Q: What surface does this antibody Fv cover on its target, an HTH luxR-type domain-containing protein from Actinomycetes?

Target: MAAADTPRRDPQVSGLTQRERGVIRLVALGRSNAEIAGELLLGRATVKTHVSRVLTKLKLRDRTQLAAFAHRNGLV

Starting Fv: VH: QVQLVQSGAEVKKPGSSVKVSCKASGGTFRDSPYSWVRQAPGQGLEWMGGIYVLVDFTNYAQKFQGRVTITADESTSTAYMELSSLRSEDTAVYYCARTPGPYPESVFFGIWGQGTMVTVSS VL: DIQMTQSPSTLSASVGDRVTITCRASQSVDLTVAWYQQKPGKAPKLLIYKTSSLESGVPSRFSGSGSGTEFTLTISSLQPDDFATYYCQQDGSDPFTFGGGTKVEIK

The two are predicted to dock like this:
Amino acid sequence: MAAADTPRRDPQVSGLTQRERGVIRLVALGRSNAEIAGELLLGRATVKTHVSRVLTKLKLRDRTQLAAFAHRNGLV
Amino acid sequence: QVQLVQSGAEVKKPGSSVKVSCKASGGTFRDSPYSWVRQAPGQGLEWMGGIYVLVDFTNYAQKFQGRVTITADESTSTAYMELSSLRSEDTAVYYCARTPGPYPESVFFGIWGQGTMVTVSS
Amino acid sequence: DIQMTQSPSTLSASVGDRVTITCRASQSVDLTVAWYQQKPGKAPKLLIYKTSSLESGVPSRFSGSGSGTEFTLTISSLQPDDFATYYCQQDGSDPFTFGGGTKVEIK
Repeated sequence: MAAADTPRRDPQVSGLTQRERGVIRLVALGRSNAEIAGELLLGRATVKTHVSRVLTKLKLRDRTQLAAFAHRNGLV
Repeated sequence: QVQLVQSGAEVKKPGSSVKVSCKASGGTFRDSPYSWVRQAPGQGLEWMGGIYVLVDFTNYAQKFQGRVTITADESTSTAYMELSSLRSEDTAVYYCARTPGPYPESVFFGIWGQGTMVTVSS
Repeated sequence: DIQMTQSPSTLSASVGDRVTITCRASQSVDLTVAWYQQKPGKAPKLLIYKTSSLESGVPSRFSGSGSGTEFTLTISSLQPDDFATYYCQQDGSDPFTFGGGTKVEIK
């Protein structure tokens, strides 16, 4: 529960591109990579690359951690 | 069940802009992406870009970056494509298109508008 | 950009013939192919998506196959309604490019 209510943003958020932010938002909404590709009109291979790069960039282990990161940082 | 109805044909001079509308009916507007695809007379199909209203995201083909603007008005369930700095080679039929249902798992176009002829001539 | 090379550009066939149209991608990426039929003055009509999935309402004489860089559309027994131009389209990388088309004409 975010009692302060403007989520404190991780400094790494400002380093995310528009494509990375779009991908992160849909991961947080529970979308698969195939659904993200179809919804954002991105290549199938492109989405896999972006998810992998985002996990590495943010030092997150998996999609669950990525979804949690997105919610904590108000990216949804 | 979703139907896409586009605005009428346009004749434009070089250097001007055109804005084509695509009104969706018979389904939910915000949870499917809308693409624009054009076809010059006697030629094949060319994807220009599209919009996904749910997350306010646009993607443009690099060839059109800087000249194309794709927007949507959710209150009227209408997508728009505006192409600026028109040249004679922009003469084409412009289609709006989307997947048949929500949450597509790839990029393919099952529902098409009727097309809008844009003629660029001096 | 991925170029989709479609062959043949024109095909003459008779009702009842088996017709095969080929599309080759310039790069091997994680892609699938959609196939469209287009008649003069009309918007394209989706036939096949994700390489081999038949769109609802499309006759079962249409099928798609392929992987890697080579993809085919097959019409098992050509019917009068099938004389049209056919296009492939890849989903592997934006911009989502189409093949140059195959016009299927009556022999």

A: It covers helical stretches from Q18 to A45 and the loop residues R31, L41, L42 and G43, a mix of leucines and charged side chains. Target residues have no prefix, while H: and L: mark the heavy and light chains, each numbered sequentially. Every structure and outcome here is a model's prediction rather than a measurement. Each design is compared with the reference, the best so far.

Q: Is H:N59→A/L:G92→N predicted to bind worse than the starting design?

A: Yes, far worse. H:N59 in CDR-H2 hydrogen-bonds to R19 and the L41 backbone, which alanine's methyl group cannot do. Position L:92 in CDR-L3 keeps its backbone bond to R44, though H:E105 loses its own. The missing amide is a plausible cause, but the mutations are not separated.

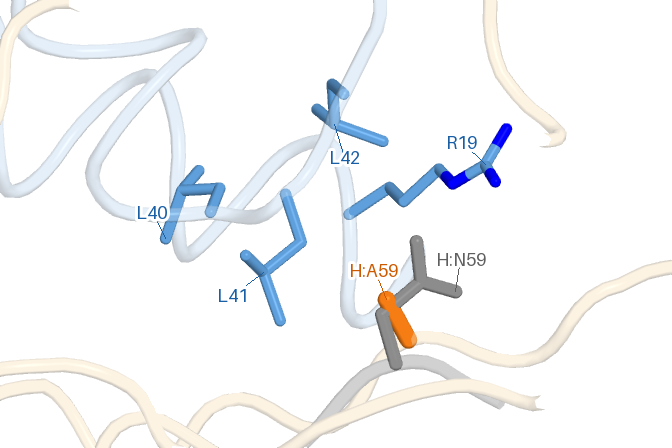
H:N59→A near R19, L40, L41 and L42, with the old side chain gray, the new one orange and target residues blue. The close-ups each come from a single predicted structure, whose polar contacts are dashed; only those that persist from model to model count as bonds in the text.

Q: Is H:N59→F/H:Y103→S expected to bind tighter or looser?

A: Much looser. The model cannot place this Fv reliably, so its contacts are unknown. Phenylalanine cannot supply the asparagine's hydrogen bonds, and serine removes the CDR-H3 ring that rests against R31.

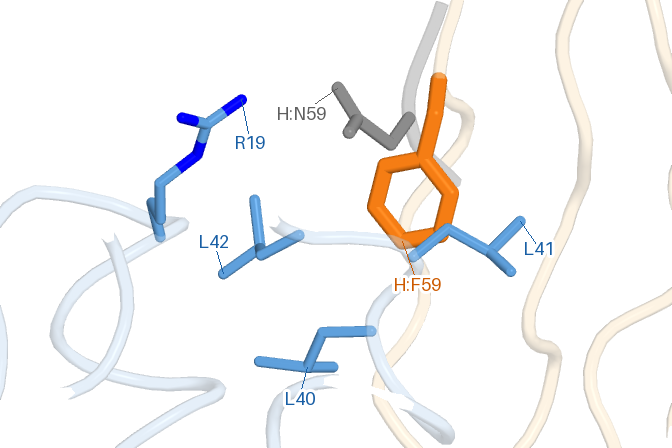
H:N59→F near R19, L40, L41 and L42.

Q: Is the Fv a worse binder after H:N59→L/H:V107→M?

A: Yes, far worse in the prediction, again without a dependable pose. Leucine is about asparagine's size but nonpolar, and methionine lengthens a CDR-H3 side chain lying against L41. The repeated losses suggest H:59 needs its polar amide, though it never changes alone.

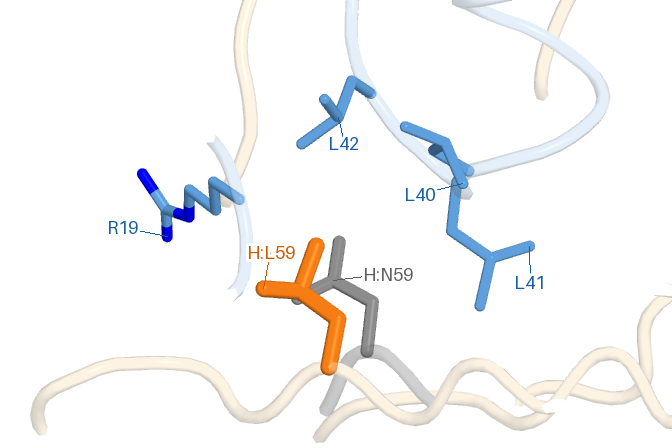
H:N59→L near R19, L40, L41 and L42.

Q: Is H:S106→P/L:F96→L a stronger binder?

A: No, it is modelled as much weaker. L:F96 in CDR-L3 covers L41, L42 and G43, while the smaller leucine makes no lasting contact. H:S106 only grazes the target, but proline may constrain CDR-H3, and H:E105 loses its backbone bond to R44.

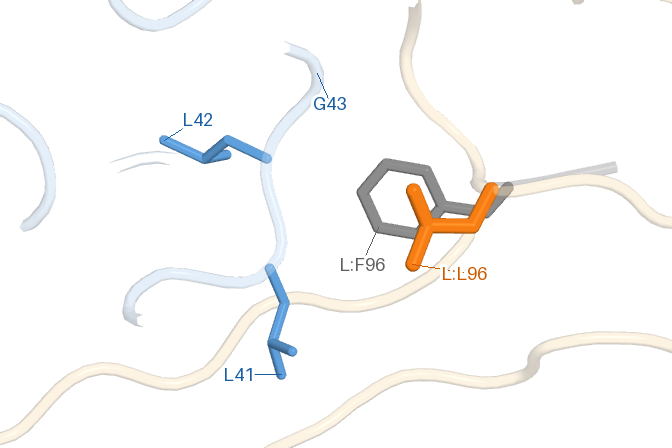
L:F96→L near L41, L42 and G43.

Q: Is H:F57→N/L:D94→L worse at binding?

A: Yes, it is predicted to be far worse, with its placement uncertain. The design gives up a CDR-H2 ring lying on Q18, R19 and L40, and a CDR-L3 salt bridge to R19. Stripping both partners from that arginine may be the cost.

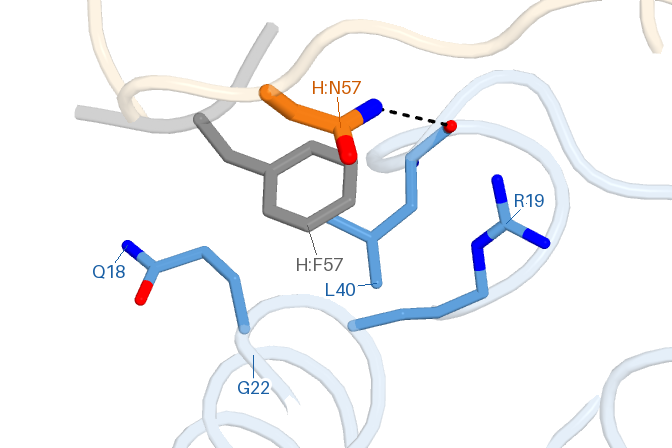
H:F57→N near Q18, R19, G22 and L40.

Q: Does H:P104→L/L:D91→Q come out tighter or looser?

A: Looser, as computed. H:P104 in CDR-H3 sits against G38, where the lack of a side chain allows a close approach, but leucine only skims this helix. L:D91 in CDR-L3 holds R44 through a salt bridge, packing and a backbone bond; neutral glutamine keeps none of these.

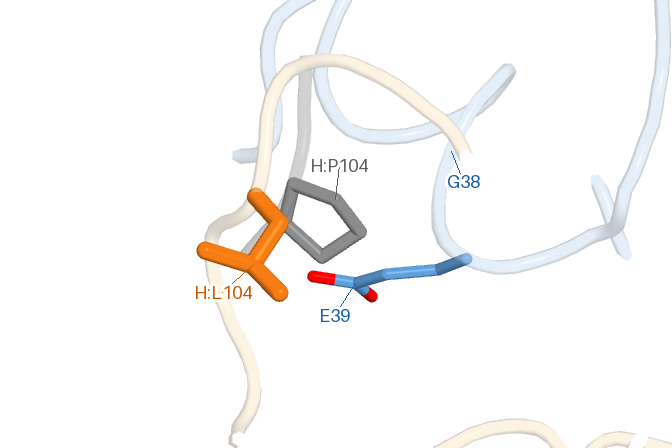
H:P104→L near G38 and E39.

Q: Is the Fv a worse binder after H:F57→Y/H:Y103→R?

A: No, it is predicted to bind better, and it becomes the reference. Tyrosine keeps the ring's packing on Q18, R19 and L40 and adds a hydrogen bond to the L40 backbone. Arginine still lies against R31, despite their like charges, and forms a salt bridge with E35. Either new interaction could account for the gain.

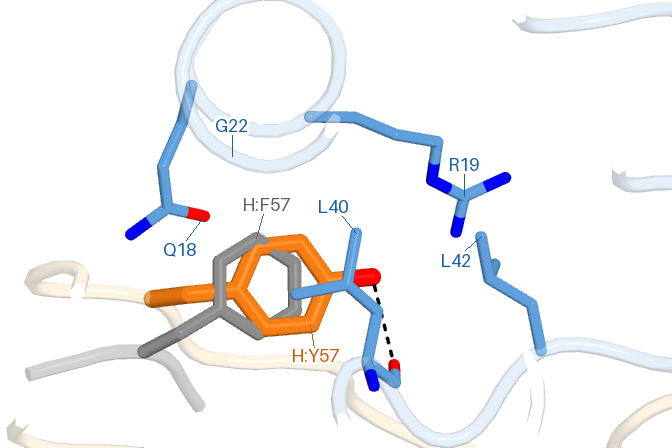
H:F57→Y near Q18, R19, G22, L40 and L42.

Q: Is H:P33→L/H:D56→K stronger than this new reference?

A: No, it is expected to be much weaker. H:P33 in CDR-H1 fits against E39 and L41, whereas leucine meets G38 and L41. H:W47 loses L41, and H:Y52 loses its L26 packing and E39 hydrogen bond, suggesting that extra bulk shifts the fit. At H:56, a faint contact with Q18 and R25 disappears.

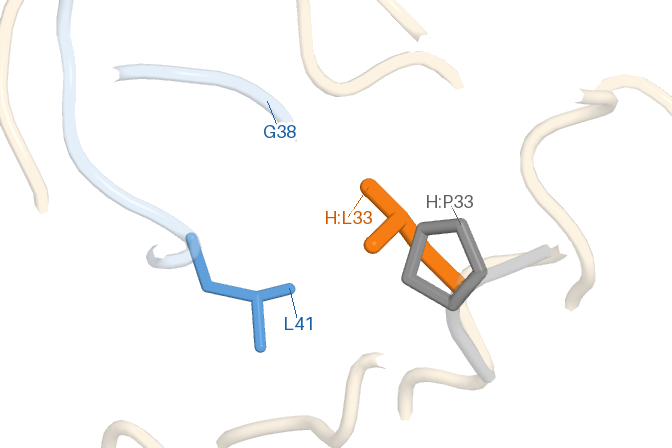
H:P33→L near G38 and L41, with the old binder laid onto the new pose.

Q: Is H:L54→R/H:E105→D worse at binding?

A: No, the predictions are comparable, and the reference stays. H:L54 in CDR-H2 hardly reaches L29 and R31, and arginine brings a like charge near R31. In CDR-H3, the shorter aspartate keeps A34 and packs against E35, apparently easing the repulsion there. The effects may be small or may cancel.

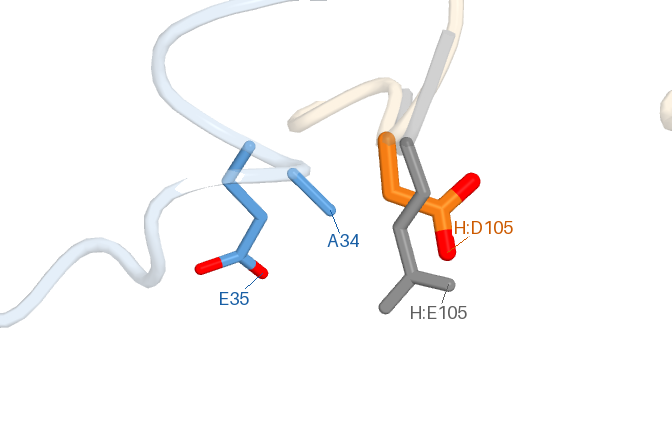
H:E105→D near A34 and E35.

Q: Is H:G50→A/L:D94→H tighter or looser?

A: Neither; its predicted affinity about matches the reference, which stays. Alanine in CDR-H2 adds packing on L41 without a net gain. In this reference L:D94 only brushes R19, as does histidine, so the starting salt bridge seems dispensable.

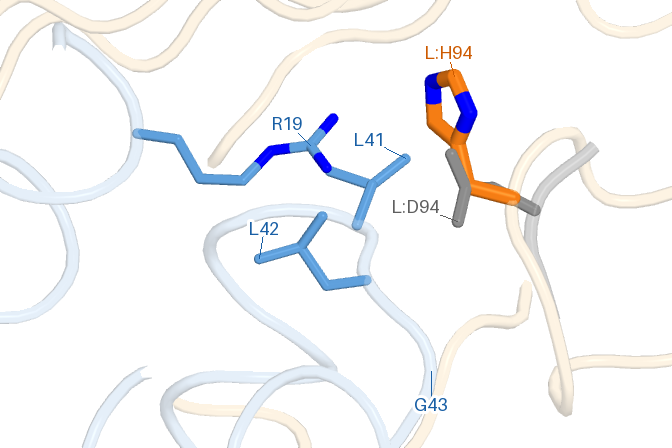
L:D94→H near R19, L41, L42 and G43.

Q: Is the Fv a worse binder after H:P104→A/H:E105→D?

A: Yes, the model has it binding worse. Alanine gives up proline's close fit on G38, and H:Y52 loses L26, despite new hydrogen bonds elsewhere. Aspartate packs on A34 and E35 as it did in an earlier, neutral design, so losing the proline is the likelier cause.

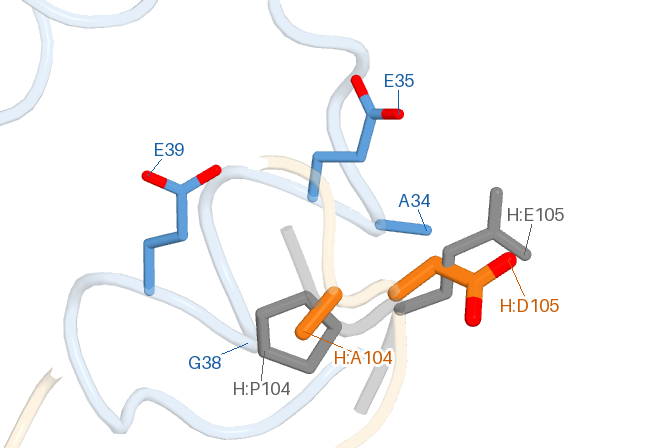
H:P104→A/H:E105→D near A34, E35, G38 and E39.

Q: Is H:Y52→L/H:V55→R a stronger binder?

A: No, it is predicted to be far weaker, and no trustworthy pose emerges. In CDR-H2, H:Y52 packs on L26 and E39 and hydrogen-bonds to E39, a bond leucine's side chain cannot make. H:V55 lies on R25 and L26, where arginine could bring crowding and repulsion.

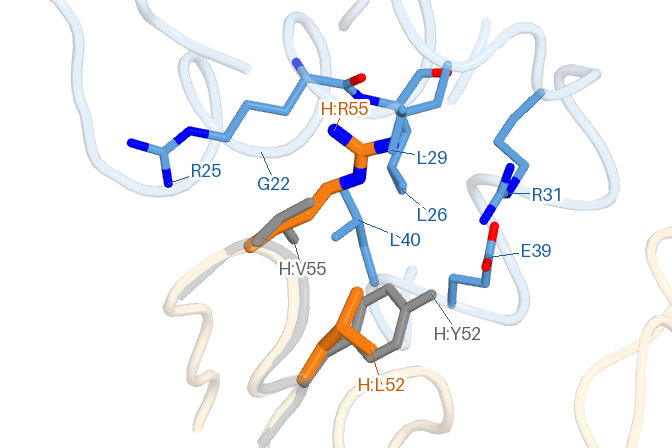
H:Y52→L/H:V55→R near R25, L26, E39 and L40, with the variant laid onto the earlier design's pose.

Q: Is H:P104→L/L:D94→F worse at binding?

A: Yes, it is computed to be worse. Leucine again fails to settle on G38, and phenylalanine, like the aspartate, barely reaches R19 and L41. Every design replacing H:P104 has fallen back, suggesting that its compact, rigid ring suits this spot.

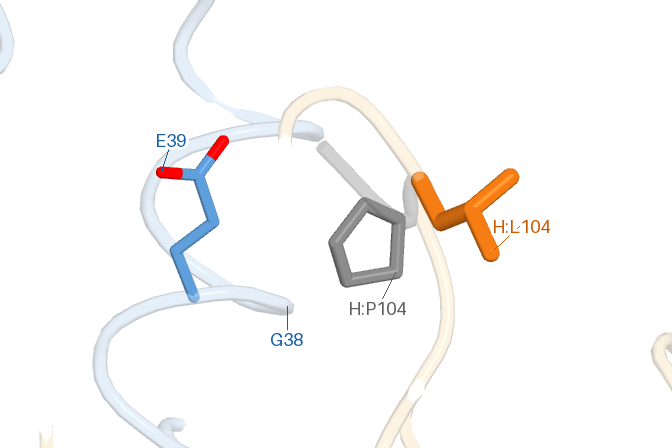
H:P104→L near G38 and E39.

Q: Is H:S106→D/L:T32→I tighter or looser?

A: Looser, in the prediction. Aspartate turns a glancing contact into a salt bridge with R44 and a backbone bond to A34, while L:32 in CDR-L1 stays marginal. However, L:D30 loses its own salt bridge to R44, and positive L:K50 ends up near that arginine. The new acid may simply displace an existing partner.

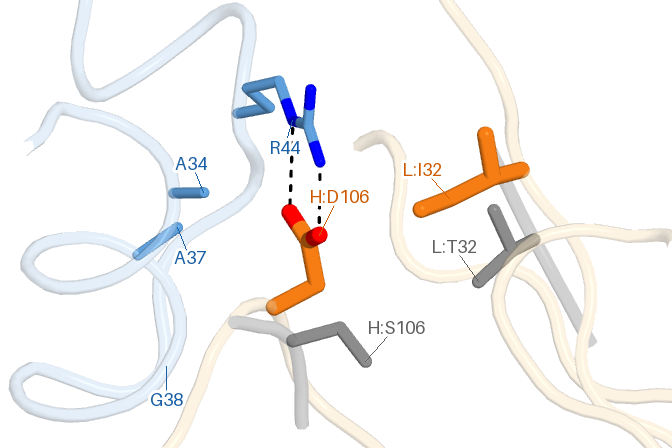
H:S106→D/L:T32→I near A34, A37, G38 and R44.

Q: Is the Fv a worse binder after H:Y57→L/L:F96→D?

A: Yes, it is expected to bind far worse. Leucine keeps the packing at H:57 but lacks the bond to L40, and H:V55 loses its backbone bond to R25. Aspartate abandons L41 and L42, as might be expected of a charge facing leucines.

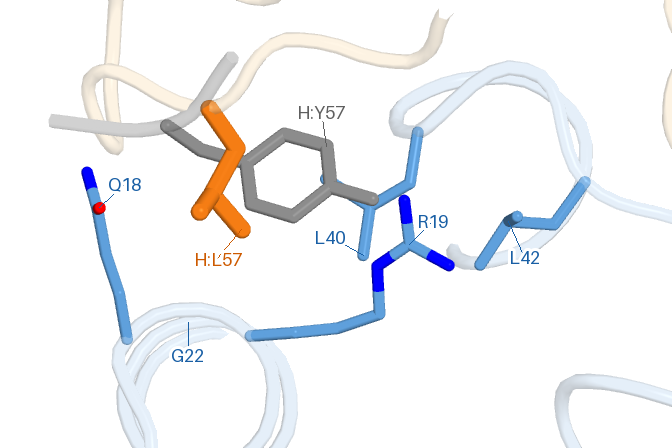
H:Y57→L near Q18, R19, G22, L40 and L42.

Q: Is L:V29→Y/L:L31→T a stronger binder?

A: Yes, it is modelled as stronger and becomes the reference. Neither original CDR-L1 residue touches the target consistently; tyrosine now just reaches A45, and threonine R44. Such faint contacts do not explain the gain, though the pair might reshape the loop around L:D30.

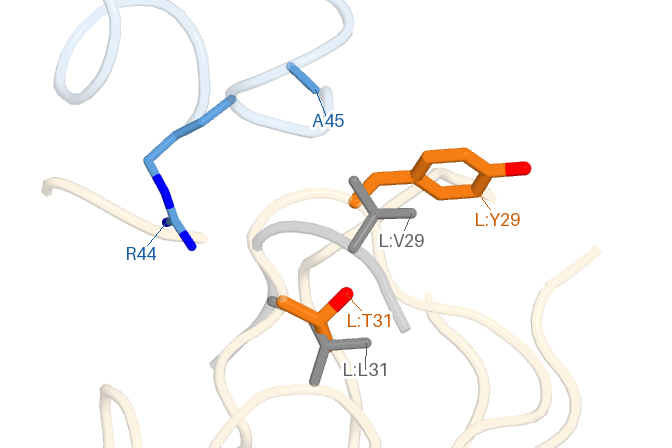
L:V29→Y/L:L31→T near R44 and A45.

Q: Is L:T32→Q/L:G92→Y worse at binding than that reference?

A: Yes, it is predicted to be worse. Both positions go from marginal to engaged: glutamine hydrogen-bonds to R44 and packs against it, while tyrosine lies on A45 and makes backbone bonds to R44 and A45. H:E105 loses its backbone bond to R44, but the contacts do not clearly explain the decline.

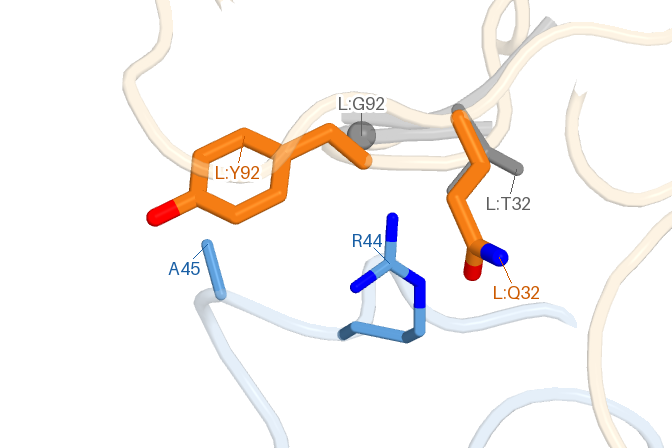
L:T32→Q/L:G92→Y near R44 and A45.

Q: Is H:Y52→D/H:L54→P tighter or looser?

A: Much looser, according to the model. Aspartate loses L26 and replaces the hydrogen bond to E39 with a like charge beside it. Proline makes a backbone bond to R25, but H:V55 loses its own, and H:Y57 loses its bond to L40. Repulsion and a distorted CDR-H2 could both contribute.

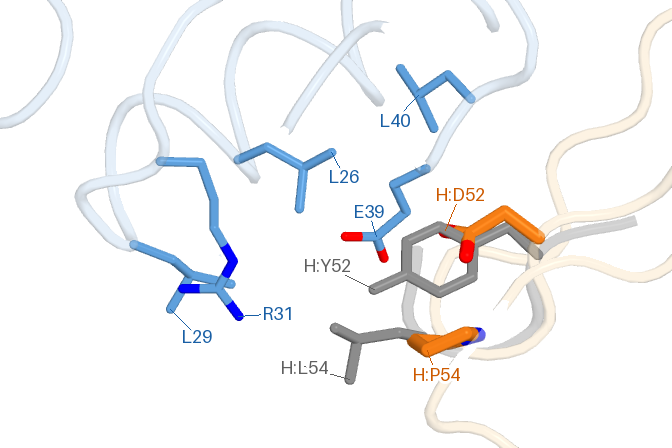
H:Y52→D/H:L54→P near L26, L29, R31, E39 and L40.

Q: Which design is best overall?

A: The one carrying H:F57→Y/H:Y103→R and L:V29→Y/L:L31→T. It is predicted to bind better than the start, with a confidently modelled interface.

Final Fv: VH: QVQLVQSGAEVKKPGSSVKVSCKASGGTFRDSPYSWVRQAPGQGLEWMGGIYVLVDYTNYAQKFQGRVTITADESTSTAYMELSSLRSEDTAVYYCARTPGPRPESVFFGIWGQGTMVTVSS VL: DIQMTQSPSTLSASVGDRVTITCRASQSYDTTVAWYQQKPGKAPKLLIYKTSSLESGVPSRFSGSGSGTEFTLTISSLQPDDFATYYCQQDGSDPFTFGGGTKVEIK

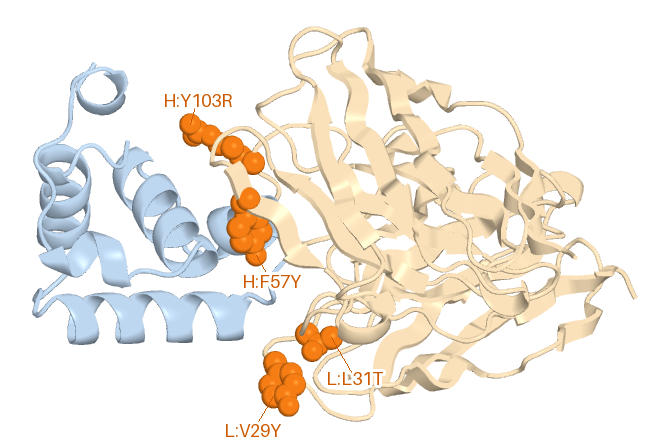
The whole final complex, with the target pale blue, the binder pale orange and side chains that differ from the start as orange spheres.

Q: What does this target want from a binder?

A: The predictions favor a nonpolar cradle for L41, formed by H:P33, framework H:W47, H:V107 and L:F96, the last also covering L42. They favor rings that also hydrogen-bond: H:Y52 at L26 and E39, and H:Y57 at Q18, R19 and L40. The amide of H:N59 links R19 to the L41 backbone, compact H:V55 fits R25 and L26, and H:P104 fits G38. The acids L:D30 and L:D91 hold R44.

Arginine at H:103, against R31, accompanies a predicted gain, although its E35 salt bridge is absent from the final model. So do L:Y29 and L:T31, for less clear reasons. H:54, H:105 and L:94 appear to allow some variation.

The predictions disfavor nonpolar residues at H:59, replacing the prolines at H:33 and H:104, removing the rings at H:52, H:57 and L:96, and putting an acid against E39 or the leucines. Extra contacts around R44 do not reliably help. Since mutations always come in pairs, each single-position preference remains an inference.